# Side-chain replacements in a nanobody against 14-3-3-like protein 16r

The target, 14-3-3-like protein 16r: MRICKDIANTELAPTHPIRLGLALNFSVFHYEILNSPDRACNLAKQAFDEAIAELDTLGEESYKDSTLIMQLLRDNLTLWTSDMQDDNSEEIKEAAPKPDNE

The starting nanobody: QVQLVESGGGVVQPGRSLRLSCAASGSISSMAEIGWYRQAPGKQRELVASIKPELDYPNYADSVKGRFTISRDNSKNTMYLQMNSLKPEDTAVYYCYAKAPPSGYSPGAYREEYWGQGTQVTVSS

The predicted pose of the binder on its target:
Amino acid sequence: MRICKDIANTELAPTHPIRLGLALNFSVFHYEILNSPDRACNLAKQAFDEAIAELDTLGEESYKDSTLIMQLLRDNLTLWTSDMQDDNSEEIKEAAPKPDNE
Amino acid sequence: QVQLVESGGGVVQPGRSLRLSCAASGSISSMAEIGWYRQAPGKQRELVASIKPELDYPNYADSVKGRFTISRDNSKNTMYLQMNSLKPEDTAVYYCYAKAPPSGYSPGAYREEYWGQGTQVTVSS
Repeated sequence: MRICKDIANTELAPTHPIRLGLALNFSVFHYEILNSPDRACNLAKQAFDEAIAELDTLGEESYKDSTLIMQLLRDNLTLWTSDMQDDNSEEIKEAAPKPDNE
Repeated sequence: QVQLVESGGGVVQPGRSLRLSCAASGSISSMAEIGWYRQAPGKQRELVASIKPELDYPNYADSVKGRFTISRDNSKNTMYLQMNSLKPEDTAVYYCYAKAPPSGYSPGAYREEYWGQGTQVTVSS
């Protein structure tokens, strides 16, 4: 997994569907298996941002293929950030507890 | 062909707000990029705010960050620019803008661009 990701990053453009797909899978692995949501978000965001920088160079079919995977990265980021905000909201609610009067 | 029609411009005092609308004759959610440019007298047209709708990826000029917000209603094929805390330097003609996804083979693929007619925004005492 890590070796395949490293080869893809050195041999393929940031917009290439294989490189994007490996980044997606690696970010999901961190989120679902390693319970590392911050790392998962950083990995997905880095892959997405690198692809954005070269997106304007793509032709019709490459654009469709690349943006499909980029949408998945963005959807995961939106979902994962919302889950972390909900956890923060619950902490905020608990930080405003019931009155402490005896 | 996509036609873009701006509305909501006007004359306002500094510190006030305006909301610009851009109605499109076609789907804006299928565009590669949609947004707003402005041109002040004697200056070049400059980006104000844009978004890549399929990717939910917005971009703002530094001069408007925190004050302006781009948004859209896909069911109405309309995009909006909420302009808060307006300054005299925001005085310009504001144009809505859309760029289609690339058509054709790389590297010669092209991206059709559509522009509105513009709406005047004047911020003065």

Residues are numbered sequentially along each chain, not by an antibody scheme. All structures and binding effects described here are computational predictions, not measurements.

The site is mostly helical, with a loop at target Leu58 and Gly59. In the nanobody's CDR2, Lys52, Leu55 and Tyr57 cover a largely nonpolar patch around target Phe48 and Ile52. In CDR3, Pro101 and Pro102 lie against target Tyr63, while Gly104, Ser106 and Arg111 hydrogen-bond to the target backbone between Leu55 and Glu60.

Replacements are always in the binder. Each mutant is compared with its parent, the best design so far.

## Y57L and P102S

With Y57L and P102S, predicted binding is much weaker. In the parent, binder Tyr57 rests on target Phe48 and Ile52, and binder Pro102 on target Leu58, Gly59 and Tyr63. The mutant cannot be placed reliably, perhaps because it loses both an aromatic face and a loop-stiffening ring.

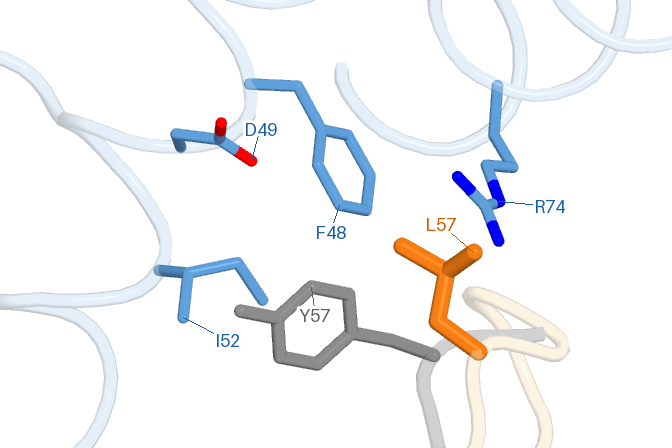
Y57L laid onto the parent's pose near target Phe48 and Ile52, with the old side chain gray, the new one orange and target residues blue. Each close-up shows one of several predicted models, with close polar atoms joined by dashes; the text goes by what most predictions agree on, which may be fewer bonds.

## S103I and S106E

The S103I, S106E mutant is predicted to bind worse. Binder position 103 only grazes target Glu60 with either side chain. Binder Ser106 hydrogen-bonds to the backbone of target Thr57, whereas glutamate merely brushes Gly59. Binder Gly108 gains a backbone bond to target Thr57, apparently without compensating.

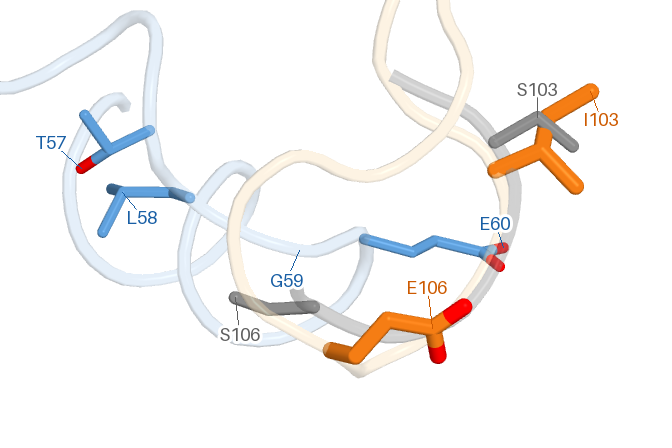
S106E and S103I beside target Thr57 through Glu60.

## E33I and K99R

Together, E33I and K99R make predicted binding far weaker. Neither binder Glu33 in CDR1 nor Lys99 in CDR3 touches the target steadily, and the mutant's position is uncertain, so contacts do not explain the loss.

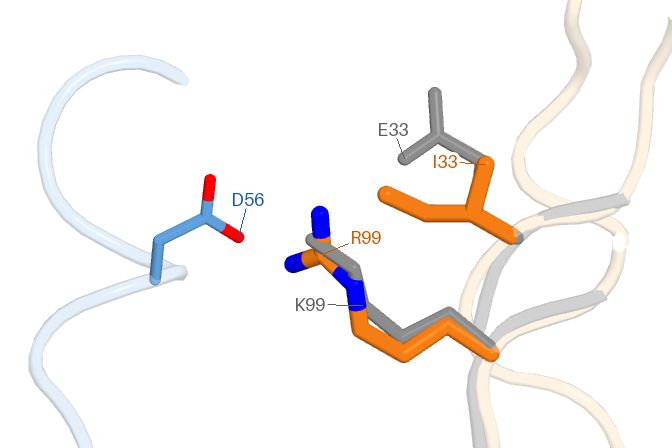
K99R and E33I laid onto the parent's pose near target Asp56.

## E54L and S103G

E54L with S103G is predicted to bind much worse. Binder position 54 still skims target Tyr63, Thr67 and Gln71, and position 103 still skims Glu60. However, the nanobody shifts: its Pro102 settles against target Glu60, and its Gly104 loses the backbone-to-backbone bond with that residue. A second consecutive glycine may loosen the loop, or leucine may suit its polar neighbors poorly.

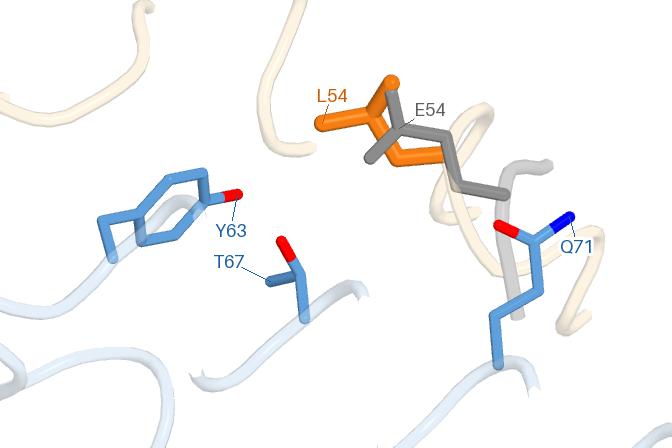
E54L beside target Tyr63, Thr67 and Gln71.

## L55Y, Y57G and P102Q

Predicted binding is far weaker with L55Y, Y57G and P102Q. Binder Leu55 normally nestles among target Phe48, Thr67, Met70 and Gln71, where tyrosine may be too bulky. The other replacements remove the rings that cover target Ile52 and Tyr63, and no dependable complex emerges.

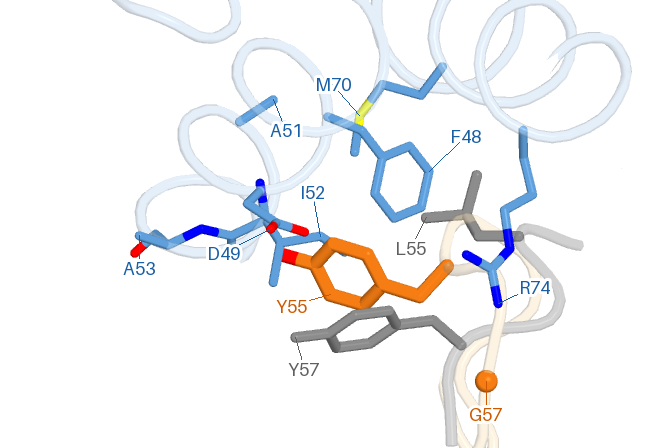
L55Y and Y57G laid onto the parent's pose near target Phe48, Ile52 and Met70.

## D56S, S103A and S106T

The mutant carrying D56S, S103A and S106T is predicted to bind worse. Binder position 56 keeps its bond to target Arg74, which uses the backbone, and Ala103 remains peripheral. Binder Thr106 loses serine's bond to target Thr57. The nanobody shifts, bringing its Lys99 into a salt bridge with target Asp56, its Pro102 against Glu60 and its Gly108 into a backbone bond with Thr57. New contacts thus need not mean an improvement.

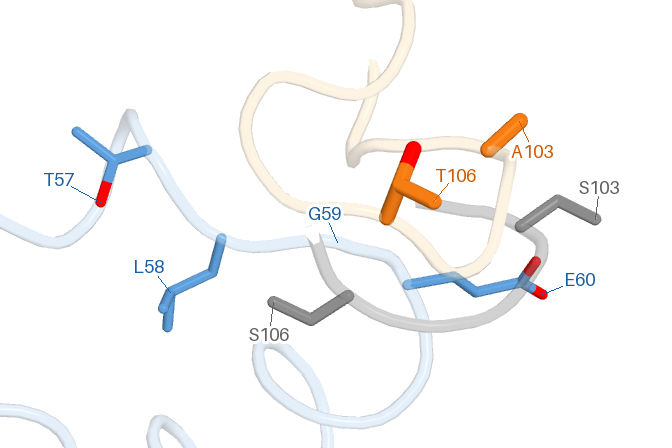
S106T and S103A beside target Thr57 through Glu60.

## D56W, P102Q and S106H

Combining D56W, P102Q and S106H leaves predicted binding much weaker. Large side chains replace compact binder residues beside target Arg74, Tyr63 and Thr57, respectively. The mutant has no trustworthy placement, and crowding is one possible cause.

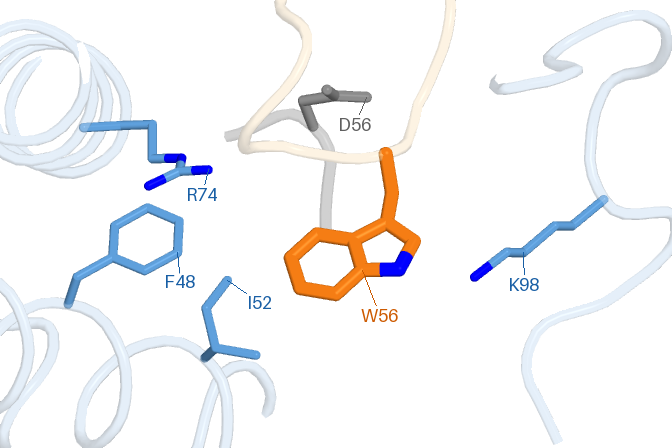
D56W near target Phe48, Ile52 and Arg74.

## Y57F, P101I and S106L

With Y57F, P101I and S106L, the nanobody is predicted to bind far worse. Phenylalanine retains the ring that covers target Phe48 and Ile52, but the binder gives up a proline against target Tyr63 and the hydroxyl bonded to Thr57. Its orientation becomes uncertain, and the conservative Y57F cannot be judged separately.

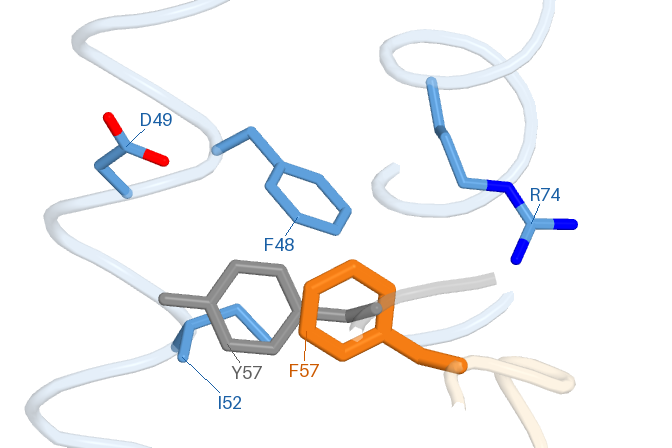
Y57F near target Phe48 and Ile52.

## E54M and Y57R

E54M and Y57R yield much weaker predicted binding, without a reliable binding mode. Binder Glu54 makes only light contact in the parent, so Tyr57 is the likelier loss. Arginine would put a charge by the nonpolar patch, close to target Arg74.

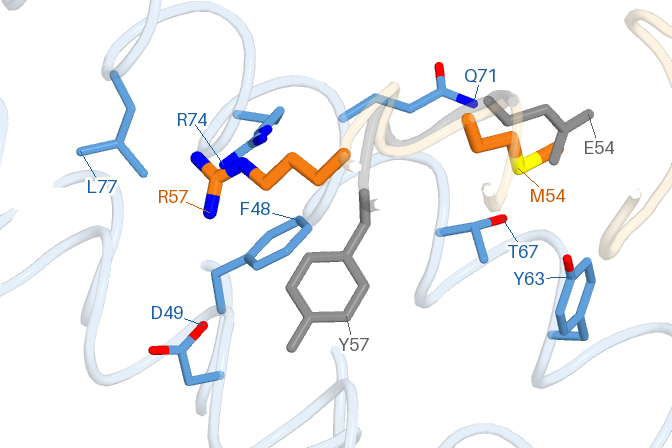
Y57R and E54M laid onto the parent's pose near target Phe48, Tyr63, Gln71 and Arg74.

## Y57I, S103K and G104N

The Y57I, S103K, G104N mutant is predicted to bind much worse and has no clear placement. Isoleucine may cover target Phe48 less well than tyrosine. Binder Gly104 bonds to target Glu60 through its backbone, a close approach that any side chain might hinder.

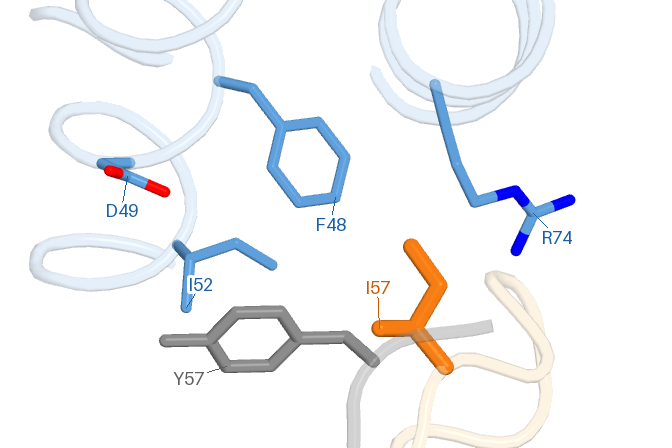
Y57I near target Phe48 and Ile52.

## E33D, P101R and S103G

For E33D, P101R and S103G, predicted binding is far weaker, and the complex is poorly defined. Of these binder positions, only Pro101 makes firm contact, against target Tyr63. Exchanging it for arginine while adding a glycine probably makes CDR3 more flexible.

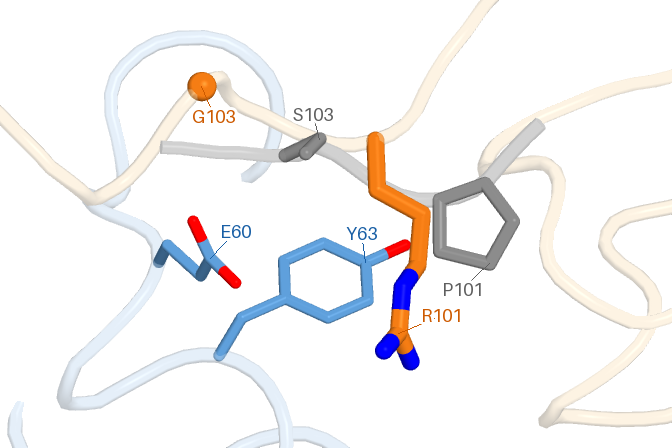
P101R and S103G near target Glu60 and Tyr63.

## E54R, Y57V and G104H

A nanobody with E54R, Y57V and G104H is predicted to bind far worse, with no credible docking position. The charge reverses near target Gln71, the side chain over Phe48 shrinks, and a ring appears at the close approach to Glu60. Any of these could contribute.

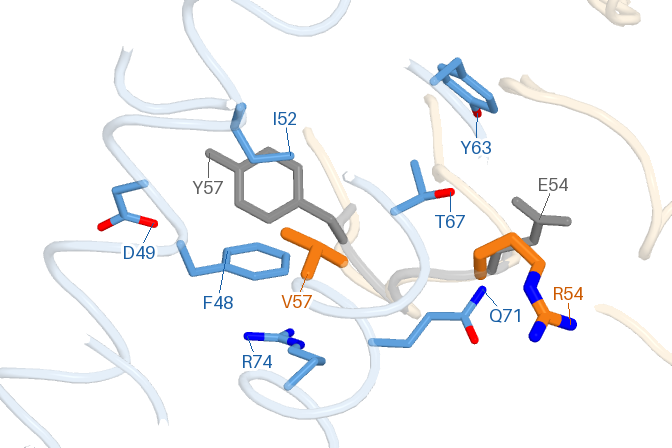
E54R and Y57V laid onto the parent's pose near target Phe48, Ile52, Tyr63 and Gln71.

## L55P and R111P

Predicted binding is much weaker after L55P and R111P, and the mutant's placement is doubtful. Proline lacks the reach of binder Leu55 toward target Phe48 and Met70. Nor can it donate the hydrogen bonds that binder Arg111 makes to the backbone of target Leu55, Asp56 and Leu58.

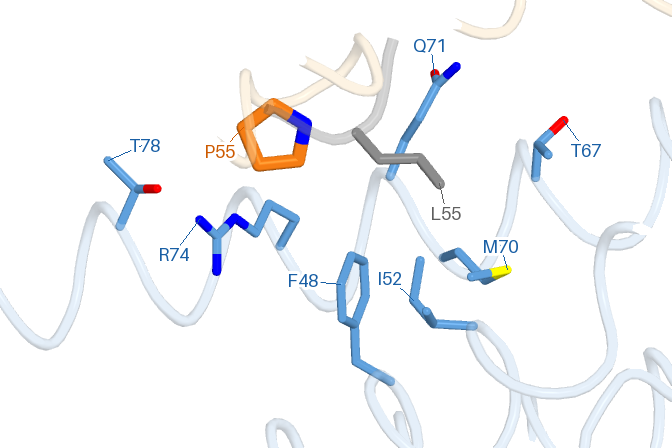
L55P laid onto the parent's pose near target Phe48, Thr67, Met70 and Gln71.

## E33I, K52R and K99R

With E33I, K52R and K99R, predicted binding is stronger. Binder Lys52 lay against target Ile52 and Leu55; arginine keeps the Leu55 contact and forms a salt bridge with target Asp56. Binder Arg99 also bridges to that aspartate, and Ile33 brushes it, removing a nearby negative charge. Binder Arg111 gives up its bond to target Leu55.

E33I and K99R alone fared far worse, so K52R makes the difference in this background, plausibly because its broad guanidinium group can reach target Asp56. This mutant becomes the parent.

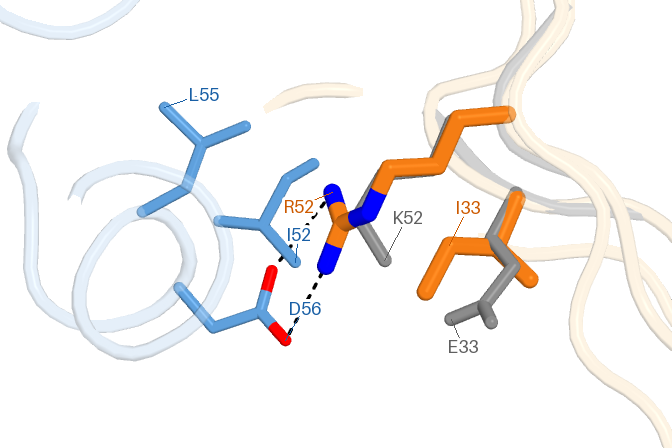
K52R and E33I near target Ile52, Leu55 and Asp56, with the old binder laid onto the new pose.

## D56A, P102A and Y105H

D56A, P102A and Y105H give a mutant predicted to bind much worse, whose position is unresolved. In the parent, binder Asp56 leans on target Arg74 and Pro102 on Gly59, Glu60 and Tyr63, while Tyr105 hardly reaches Gly59. The two alanines offer less surface and seem the likelier causes.

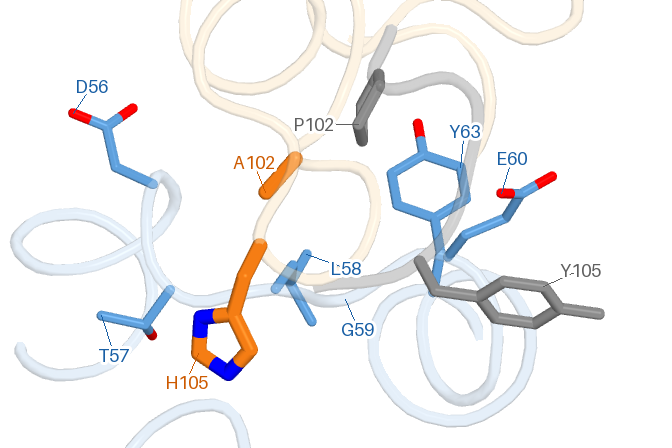
P102A and Y105H near target Gly59, Glu60 and Tyr63.

## P58I and S103I

The P58I, S103I mutant is predicted to bind better. Binder position 58 has no lasting target contact before or after, and position 103 still only grazes target Glu60. The contacts do not explain the gain, though loop shape might. Both replacements pass into the new parent.

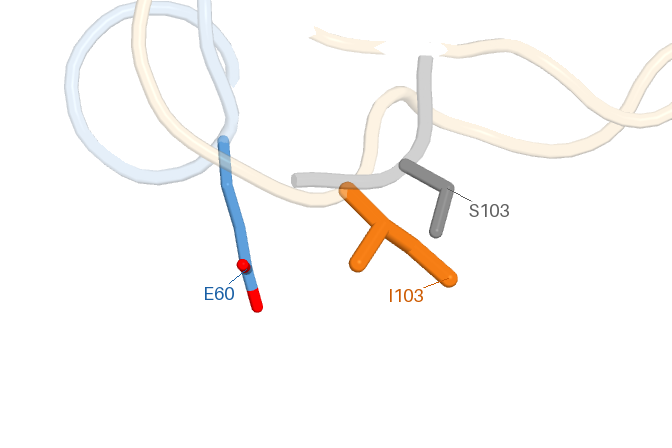
S103I beside target Glu60.

## I33V, I58L and R111H

Predicted binding is essentially unchanged by I33V, I58L and R111H. Binder Val33 loses a faint touch on target Asp56, and Leu58 stays clear of the target. Binder His111 keeps arginine's bond to the backbone of target Asp56 but not Leu58, suggesting that a shorter donor can suffice. The parent is retained.

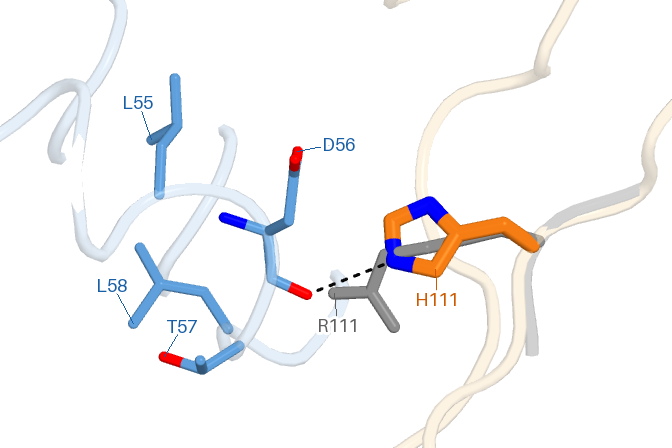
R111H beside target Leu55 through Leu58.

## Y105S and S106E

With Y105S and S106E, the nanobody is predicted to bind about as well as its parent, which is kept. Binder position 105 loses a marginal contact with target Gly59. Binder Glu106 trades serine's bond to target Thr57 for one to the Gly59 backbone, and lies against Leu58 and Gly59. The earlier Glu106 mutant lacked this substitute bond, which may explain its poorer showing.

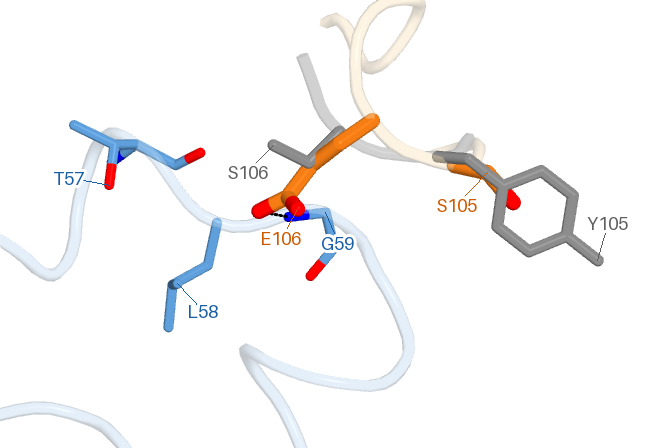
S106E and Y105S beside target Thr57, Leu58 and Gly59.

## D56E, P102L and R111E

D56E, P102L and R111E make predicted binding far weaker, leaving no convincing complex. The side chain by target Arg74 lengthens, and the proline against Gly59 and Tyr63 disappears. Binder Glu111 cannot donate arginine's bonds to the target backbone and may be repelled by target Asp56. The parent stands.

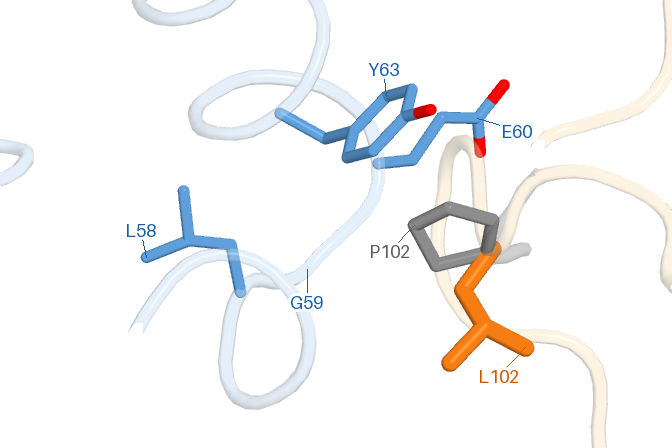
P102L laid onto the parent's pose near target Gly59 and Tyr63.

## The resulting design

The best design carries E33I, K52R, P58I, K99R and S103I: QVQLVESGGGVVQPGRSLRLSCAASGSISSMAIIGWYRQAPGKQRELVASIRPELDYINYADSVKGRFTISRDNSKNTMYLQMNSLKPEDTAVYYCYARAPPIGYSPGAYREEYWGQGTQVTVSS

It is predicted to bind far better than the starting nanobody, and its interface is modelled with confidence.

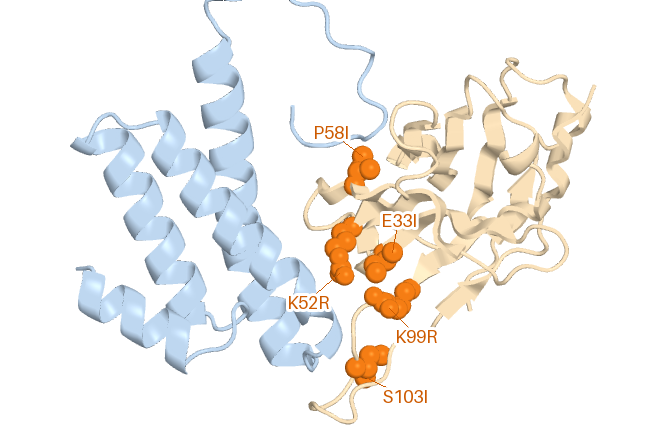
The final complex, with the target pale blue, the binder pale orange and side chains that differ from the start as orange spheres.

## What this target wants from a binder

The predictions favor arginines at binder positions 52 and 99, both paired with target Asp56, alongside isoleucine at 33. They also favor isoleucines at binder positions 58 and 103 as a pair, for reasons that remain unclear.

The nonpolar contacts rest on a leucine at binder position 55 and an aromatic tyrosine at 57, both against target Phe48, and on prolines at 101 and 102 against target Tyr63. Binder Gly104 bonds closely to target Glu60. Every mutant altering one of these is predicted to bind much worse, although each also carries other replacements.

Polar contacts complete the site. In the final model, binder Glu54 hydrogen-bonds to target Tyr63 and Gln71, and the backbone of binder Asp56 to target Arg74; no mutant changing either improves on its parent. Binder positions 106 and 111 appear more tolerant, provided they still hydrogen-bond to the target backbone between Asp56 and Gly59.

The predictions argue against loosening the proline-rich part of CDR3, adding a side chain at binder position 104, placing proline or an acid at 111, or introducing E33I and K99R without K52R.